# A nanobody against a Clostridium scindens Hpt domain

The starting design was a 120-residue nanobody that lay across a helical face of an Hpt domain-containing protein from Clostridium scindens, touching it with all three CDRs and part of its framework. All structures and binding effects described here came from a prediction model, not from laboratory tests.

Target sequence: MSVQEFYESIGVNYTDVLRRLGSEKFIEKYLKKMLDDGNYDILRQAVEKGDFPEAFRASHTLKGICLNLGLSTLSESSSMLTEELRDDPDGKKVRELFAKVEDDYKNITEGIRNILL

Starting nanobody: DVQLVESGGGLVQPGGSLRLSCAASGDISDFANVGWYRQAPGKQRELVATILFEAFTLYADSVKGRFTISRDNAKNTVYLQMNSLRPEDTAVYYCNAFVKGRDGSELLYWGQGTLVTVSS

Predicted structure:
Amino acid sequence: MSVQEFYESIGVNYTDVLRRLGSEKFIEKYLKKMLDDGNYDILRQAVEKGDFPEAFRASHTLKGICLNLGLSTLSESSSMLTEELRDDPDGKKVRELFAKVEDDYKNITEGIRNILL
Amino acid sequence: DVQLVESGGGLVQPGGSLRLSCAASGDISDFANVGWYRQAPGKQRELVATILFEAFTLYADSVKGRFTISRDNAKNTVYLQMNSLRPEDTAVYYCNAFVKGRDGSELLYWGQGTLVTVSS
């Protein structure tokens, strides 16, 4: 799978990503770093434990990474989760929103592996 | 309105240092996801460094080990410390950032650019 095919598969215009991030090689460097990033695992564990302040920090960081990399599906779902976690989170709502983050994360990271392998 | 303002550019000899600033102003609630870019004459704009939130930094290979990006959240300012400058670092340097307004919006903003010239 090409980098362009990956971005088009998530509804993102690759030319815009390339203009923003400079080169395909630089995009691949960022996507590789995304695979090694620990914030998703921190988020998953924090939600499981009900540690919502920690979940907020991890979700907010994950959202920021995704926005900068043009990973629009995951940035949107993590944004919704971040806003629920910001003030007085409802545990049931948090788990529902996290389920979407989890699904998007799996799809995104699978797509990135298909580029890099 | 939110504005990003770069400063700190100038003329410097090879081997010298400069520190660029990217300051956000206006009605903001969060200032994060900052990138520094540069555009040399006749070249496409390229990403130089990013800092996402507080910890996720990436650098272009051409500047790694020489440039350092950092942030001061109290001042809503991000810095690019540029050491061991070379003539090929000559460019207009721009910052961009995702900035969250008080209304909850989160938009990408660009600064006006600051010129860095590295010449003996």

Residues are numbered sequentially along each chain, not by an antibody scheme.

CDR2 made much of the contact: its L52, F53, F56 and L58 covered the target's Y30, K33, H60, T61, G64, I65 and N68. Framework L47 rested against target L21, F26 and Y30, while framework D61 paired with target K29. CDR1 reached target H60 and G64, and CDR3 reached R20, K63 and L67.

## CDR3 and the surrounding loops

The first mutant combined D to L at position 30, F to Y at 53, F to I at 98 and E to Q at 106, and it ranked worse than the start. No reliable binding arrangement emerged. The substitutions removed the acids that had engaged target H60 (from CDR1) and K63 (from CDR3), and altered aromatic side chains in CDR2 and CDR3, so none could be blamed individually.

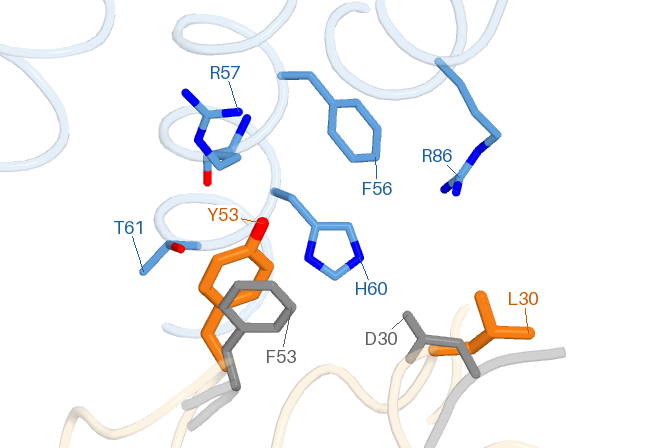
F to Y at 53 and D to L at 30, overlaid on the earlier pose near target H60, T61 and R86, with old side chains gray, new ones orange and target residues blue. Here and below, any dashes link polar atoms that lie close in one sampled model; only those that persist from model to model count as bonds in the text.

F to L at position 98, made alone, was predicted to bind worse. This CDR3 phenylalanine had lain against target R20 and L67, and with leucine the model could not place the nanobody confidently. Leucine is also hydrophobic, so the ring's size or flat face probably mattered.

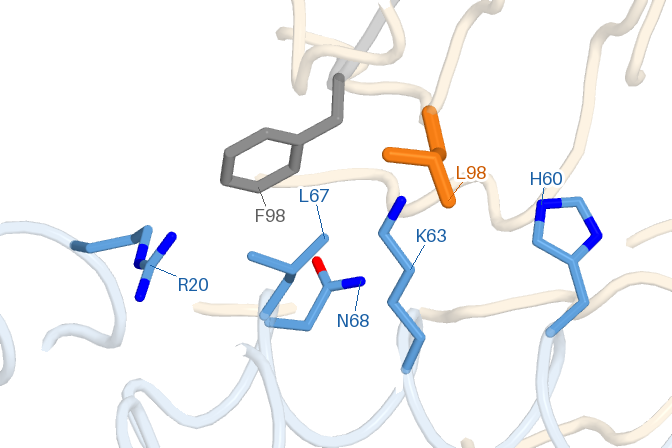
F to L at 98, with target R20, K63, L67 and N68.

A mutant carrying T to S at position 50, Y to R at 59, F to R at 98 and E to L at 106 was disfavored by the calculation, and its placement was uncertain. In CDR2, T50 had only grazed the target, and Y59 had bonded to target K29 through its backbone. Putting positive charge near target R20 and K29 while removing the partner of K63 may have hurt, though these effects were not separated.

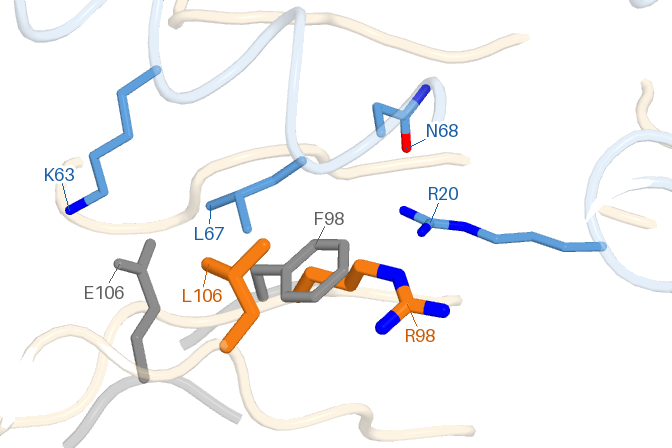
F to R at 98 and E to L at 106, overlaid on the earlier pose near target R20, K63 and L67.

## The hydrophobic face of CDR2

Changing F to D at position 56 ranked worse. The ring had covered target I65 and K33, and without it no dependable pose was found. Aspartate could in principle pair with a lysine, but it probably made a poor cover for isoleucine and the lysine's hydrocarbon stem.

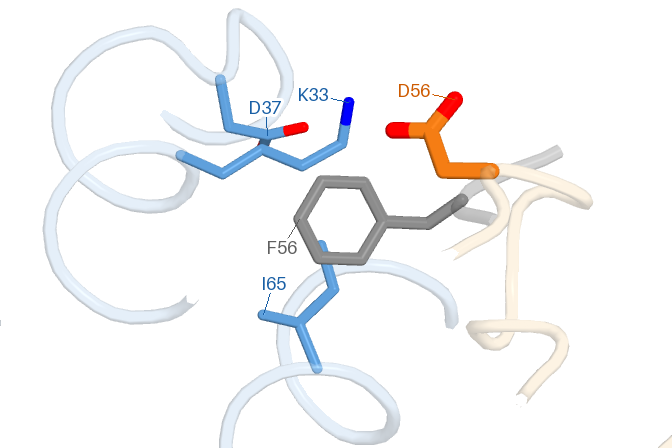
F to D at 56, overlaid on the earlier pose near target K33, D37 and I65.

L to K at position 58 was also predicted to bind worse, again without a settled pose. Leucine had nestled against target Y30 and K33. A positive charge was likely unwelcome on a patch flanked by the target's own K29 and K33.

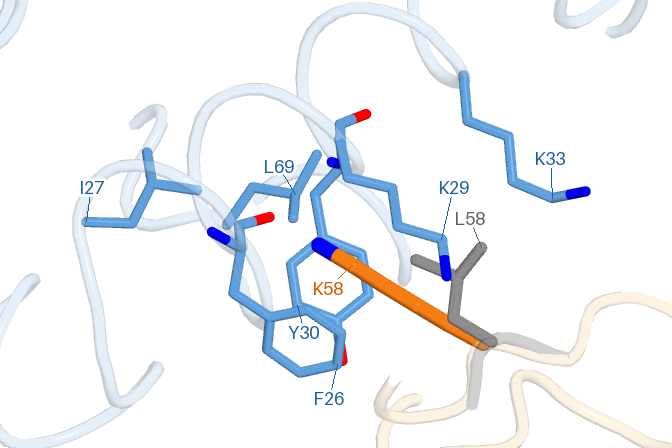
L to K at 58, overlaid on the earlier pose near target F26, K29, Y30 and K33.

With L to V at position 52, the mutant ranked far better and became the working design. Leucine had touched target G64, I65 and N68; valine kept G64 and I65 but exchanged N68 for T61, and the pose shifted. Binder D30 gained a salt bridge to target R86, binder N33 bonded to the backbone of target G64, and binder F56 reached target Y30. Some framework contact with target F26 and Y30 was lost. Glycine leaves a helix surface exposed, and the shorter valine plausibly let the loops settle against it more comfortably.

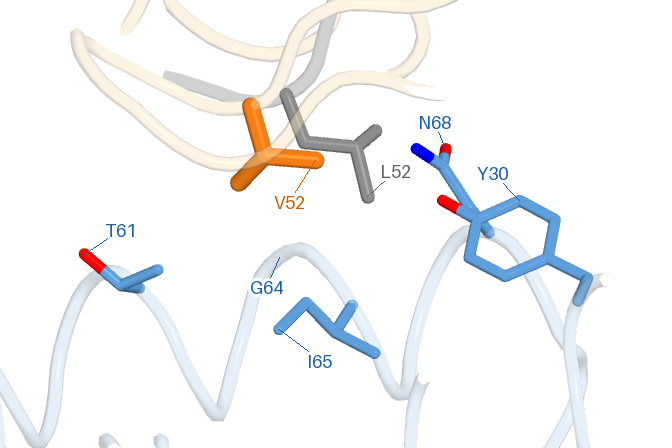
L to V at 52, with target T61, G64, I65 and N68.

## CDR1 and the target's basic residues

N to S at position 33 in CDR1 ranked worse than the V52 working design. Serine gave up asparagine's bond to the target G64 backbone and bonded to target N68 instead. Binder E54 picked up target H60, but binder D30 lost R86 and binder V52 lost T61, which may have outweighed the gains.

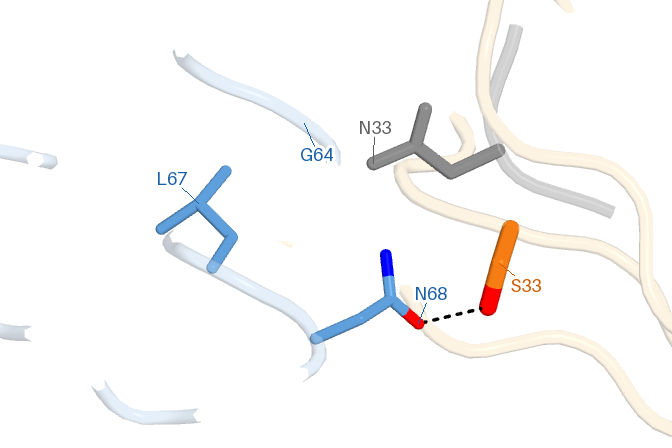
N to S at 33, with target G64, L67 and N68.

The calculation strongly disfavored D to S at position 30. In the working design, this aspartate formed salt bridges with target K63 and R86, despite lying close to the acidic target E83. Serine, short and neutral, could not replace those pairings, and the pose became uncertain.

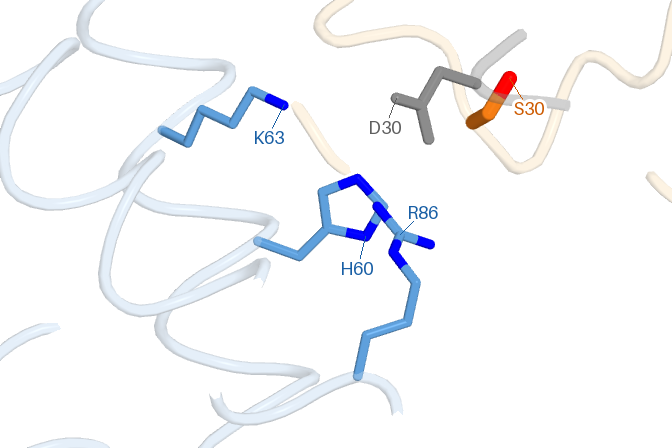
D to S at 30, overlaid on the earlier pose near target H60, K63 and R86.

Combining D to R at position 30, F to N at 56, Y to I at 59 and E to I at 106 gave a mutant that ranked far worse and had no trustworthy pose. It reversed the charge facing target K63 and R86 and removed the ring spanning target Y30, K33, D37 and I65. Either could have been costly, and the substitutions beside target K29 and L67 may have contributed.

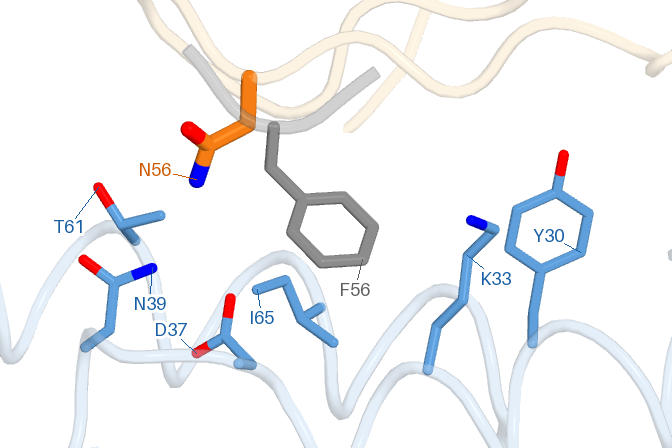
F to N at 56, with target Y30, K33, D37 and I65.

D to N at position 30 was predicted to bind far worse, with no clear placement on the target. Asparagine keeps nearly the same shape as aspartate and can still hydrogen bond, so this comparison pointed to the negative charge as what target K63 and R86 required.

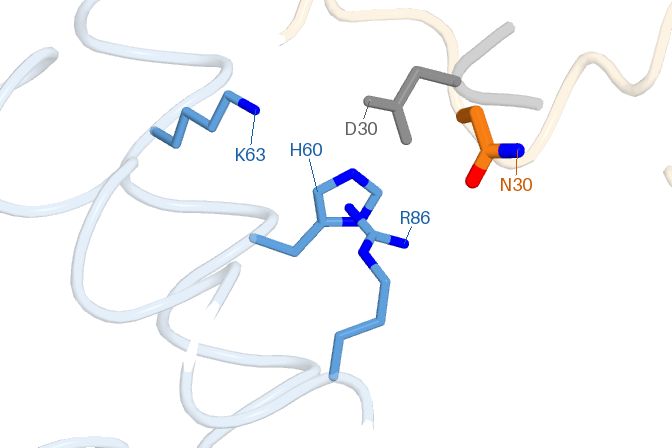
D to N at 30, with target H60, K63 and R86.

## Where CDR2 and CDR1 meet the helices

L to W at position 58 ranked worse. Leucine had by now been touching target F26, K29, Y30 and K33, whereas tryptophan retained only F26. Its CDR2 neighbors also lost contacts, although CDR3 gained salt bridges to target K63 and E83. The indole was probably too large for the groove that leucine had filled.

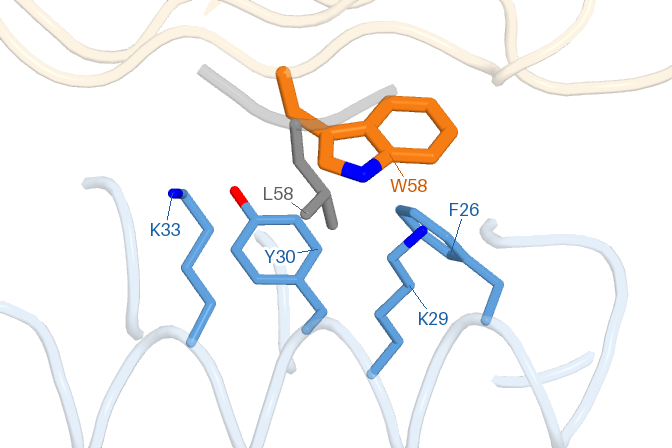
L to W at 58, with target F26, K29, Y30 and K33.

Replacing V with F at position 52 was strongly disfavored. The ring kept target G64 and I65 and reached Y30 and N68, but lost T61. Binder F56 lost target Y30, and binder K100 lost target K63. Together with the earlier leucine, this suggested that bulk here displaced useful neighboring contacts.

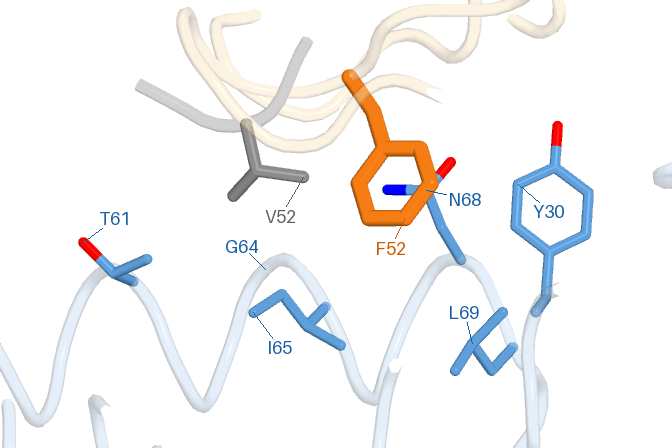
V to F at 52, with target Y30, T61, G64, I65 and N68.

Back in CDR1, D to H at position 30 ranked far worse and left the pose unresolved. Histidine is neutral or positive, so like serine and asparagine it offered no countercharge to target K63 and R86.

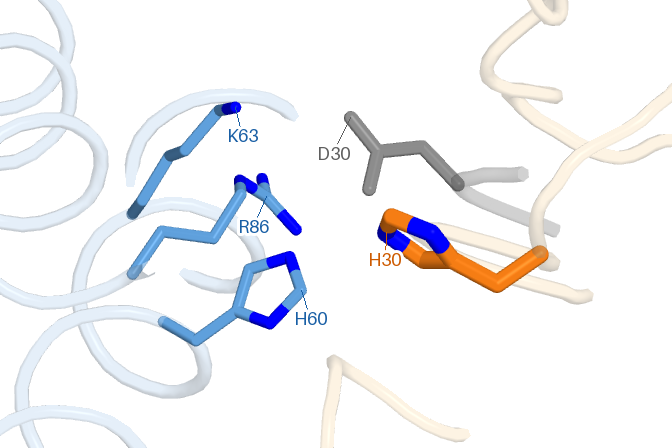
D to H at 30, overlaid on the earlier pose near target H60, K63 and R86.

A mutant with N to I at position 33, T to N at 50, T to V at 57 and R to F at 102 was predicted to bind far worse. The pose shifted, and binder I33 lay against target R20 and N68, unable to make asparagine's bond to G64. In CDR3, F102 made no lasting contact where arginine had paired with target E83. Binder N50 still touched target Y30, and V57 remained peripheral. The lost polar contacts were plausible causes, but neither was isolated.

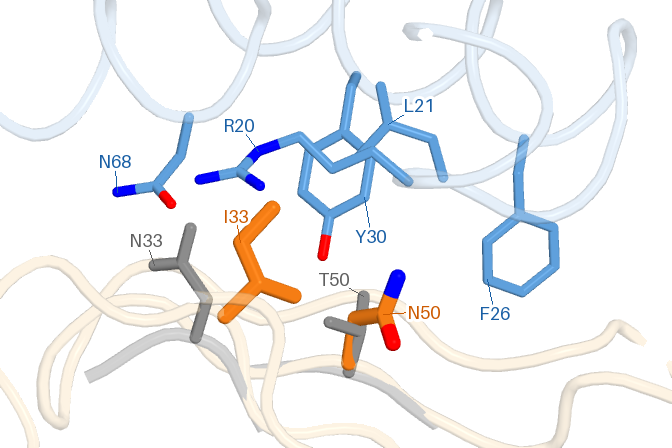
N to I at 33 and T to N at 50, with the old binder overlaid on the new pose near target R20, Y30 and N68.

T to V at position 50, L to Q at 58, F to R at 98 and V to Y at 99 together ranked far worse, yielding no credible pose. Binder T50 had touched target Y30, while V99 had only brushed target L67. The likelier liabilities were the polar replacements at 58 and 98, since both positions had already proved sensitive on their own.

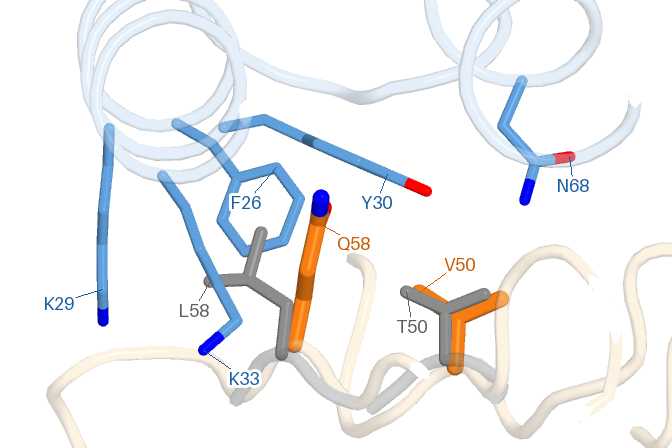
L to Q at 58 and T to V at 50, overlaid on the earlier pose near target F26, K29, Y30 and K33.

F to S at position 56 was heavily disfavored. Where the ring had spanned target Y30, K33, D37 and I65, serine only skimmed I65, and binder L58 and Y59 both lost target K29. As with aspartate, a small polar group apparently could not cover this surface.

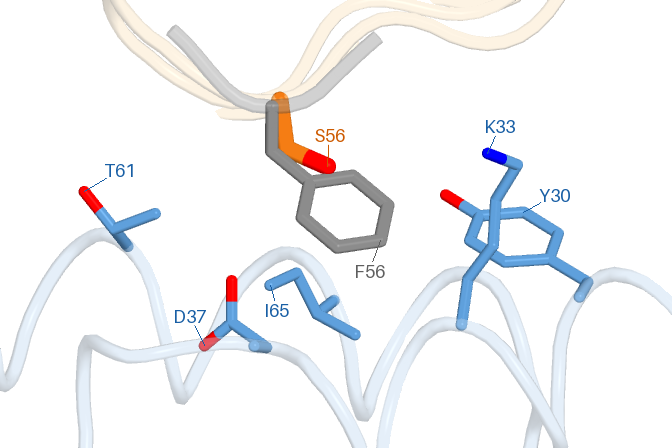
F to S at 56, with target Y30, K33, D37 and I65.

## Polar contacts across the CDRs

The mutant with N to S at position 33, F to S at 53, A to S at 55 and K to Q at 100 ranked far better and replaced the working design. Binder S33 exchanged target G64 for a hydrogen bond to N68. In CDR2, S53 bonded to target T61, where phenylalanine had only rested against H60 and T61, and S55 reached target N39, where alanine had made no steady contact. In CDR3, Q100 gave up lysine's salt bridge to target E76 but hydrogen bonded to K63 and S79 and stayed against L67. Binder D61 also gained a salt bridge to target K25.

Small polar groups seemed to suit these polar partners, and glutamine removed a positive charge beside target K63. No single substitution could take the credit. Notably, S33 had ranked worse alone, so its effect may have depended on the others.

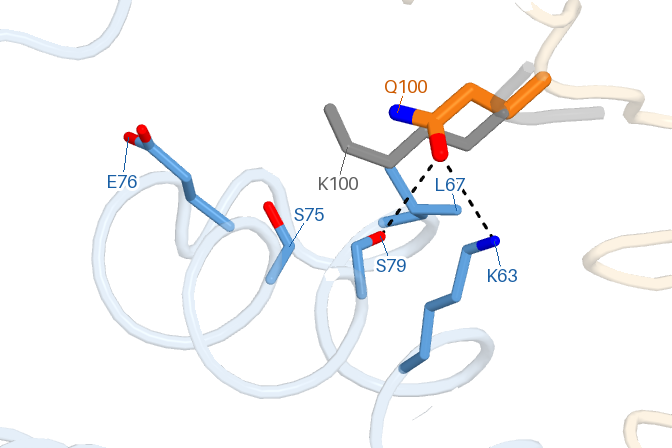
K to Q at 100, with target K63, L67, E76 and S79.

Against this new working design, S to A at position 33 was predicted to bind far worse. Alanine touched target G64 but could not bond to N68. Binder A32 lost target L67, S55 lost target N39, and Y37 lost the target R20 backbone, although D30 gained contacts with H60 and K63. The hydroxyl appeared to help position the wider interface.

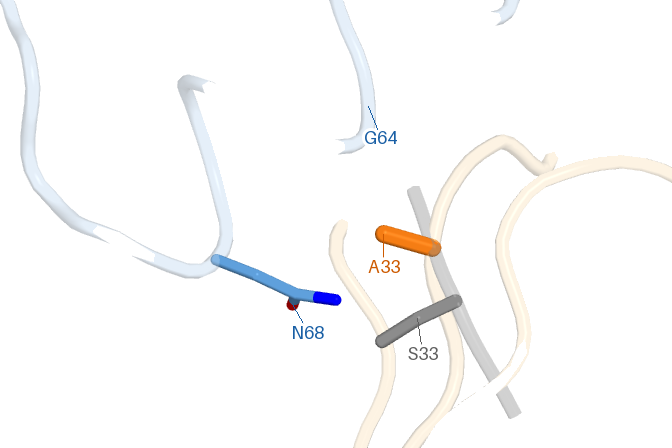
S to A at 33, with target G64 and N68.

S to T at position 33 ranked far worse too, even though threonine kept the hydrogen bond to target N68. Its larger side chain also pressed against target G64 and N68. Binder D30 made the same gains as with alanine, while A32, S55 and D61 lost target L67, N39 and K25, respectively. A hydroxyl alone was evidently insufficient, and the extra methyl may have nudged the nanobody out of position.

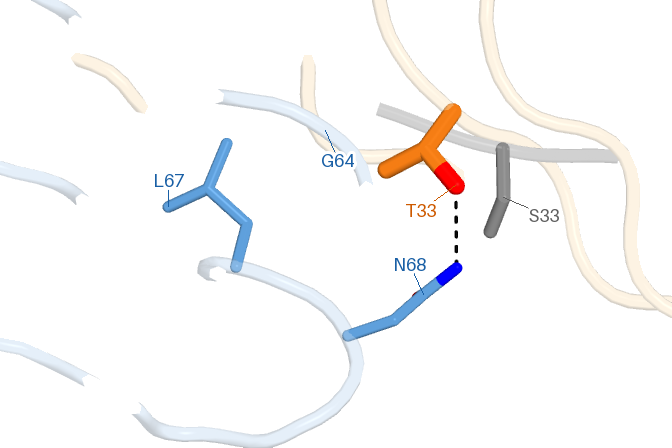
S to T at 33, with target G64, L67 and N68.

## What this target wants

The best design carried L to V at position 52, N to S at 33, F to S at 53, A to S at 55 and K to Q at 100. It ranked far better than the start and had a confidently predicted interface.

Final nanobody: DVQLVESGGGLVQPGGSLRLSCAASGDISDFASVGWYRQAPGKQRELVATIVSESFTLYADSVKGRFTISRDNAKNTVYLQMNSLRPEDTAVYYCNAFVQGRDGSELLYWGQGTLVTVSS

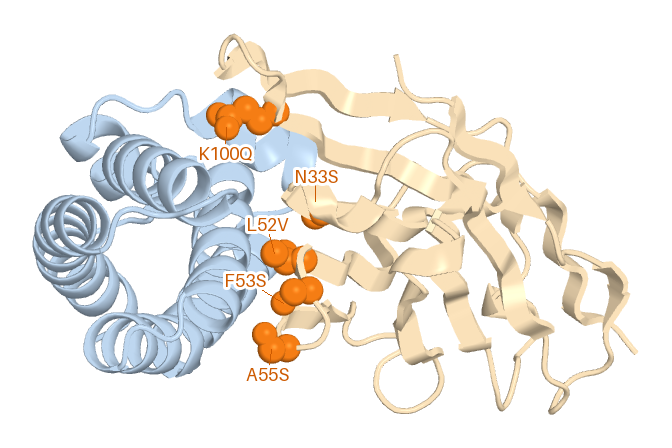
The final complex, with the target pale blue, the binder pale orange and side chains that differ from the start shown as orange spheres.

The predictions favored hydrophobic side chains of the right size: compact V52 against target T61 and G64, L58 among target F26, K29, Y30 and K33, aromatic F56 over target Y30, K33 and I65, and aromatic F98 against target R20 and L67. They also favored an acid at binder position 30, facing target R86. Framework L47 and D61 supported the interface but were never varied.

Around those anchors, the calculation favored a set of neutral hydrogen bonders: binder S33 to target N68, S53 to T61, S55 to N39, and Q100 to K63 and S79. Their benefit was shown only as a group, and within that group position 33 preferred serine to both alanine and threonine.

The changes to avoid, by these predictions, were removing the negative charge at binder position 30, adding bulk at 52 or 58, putting a positive charge at 58, and giving up the rings at 56 or 98.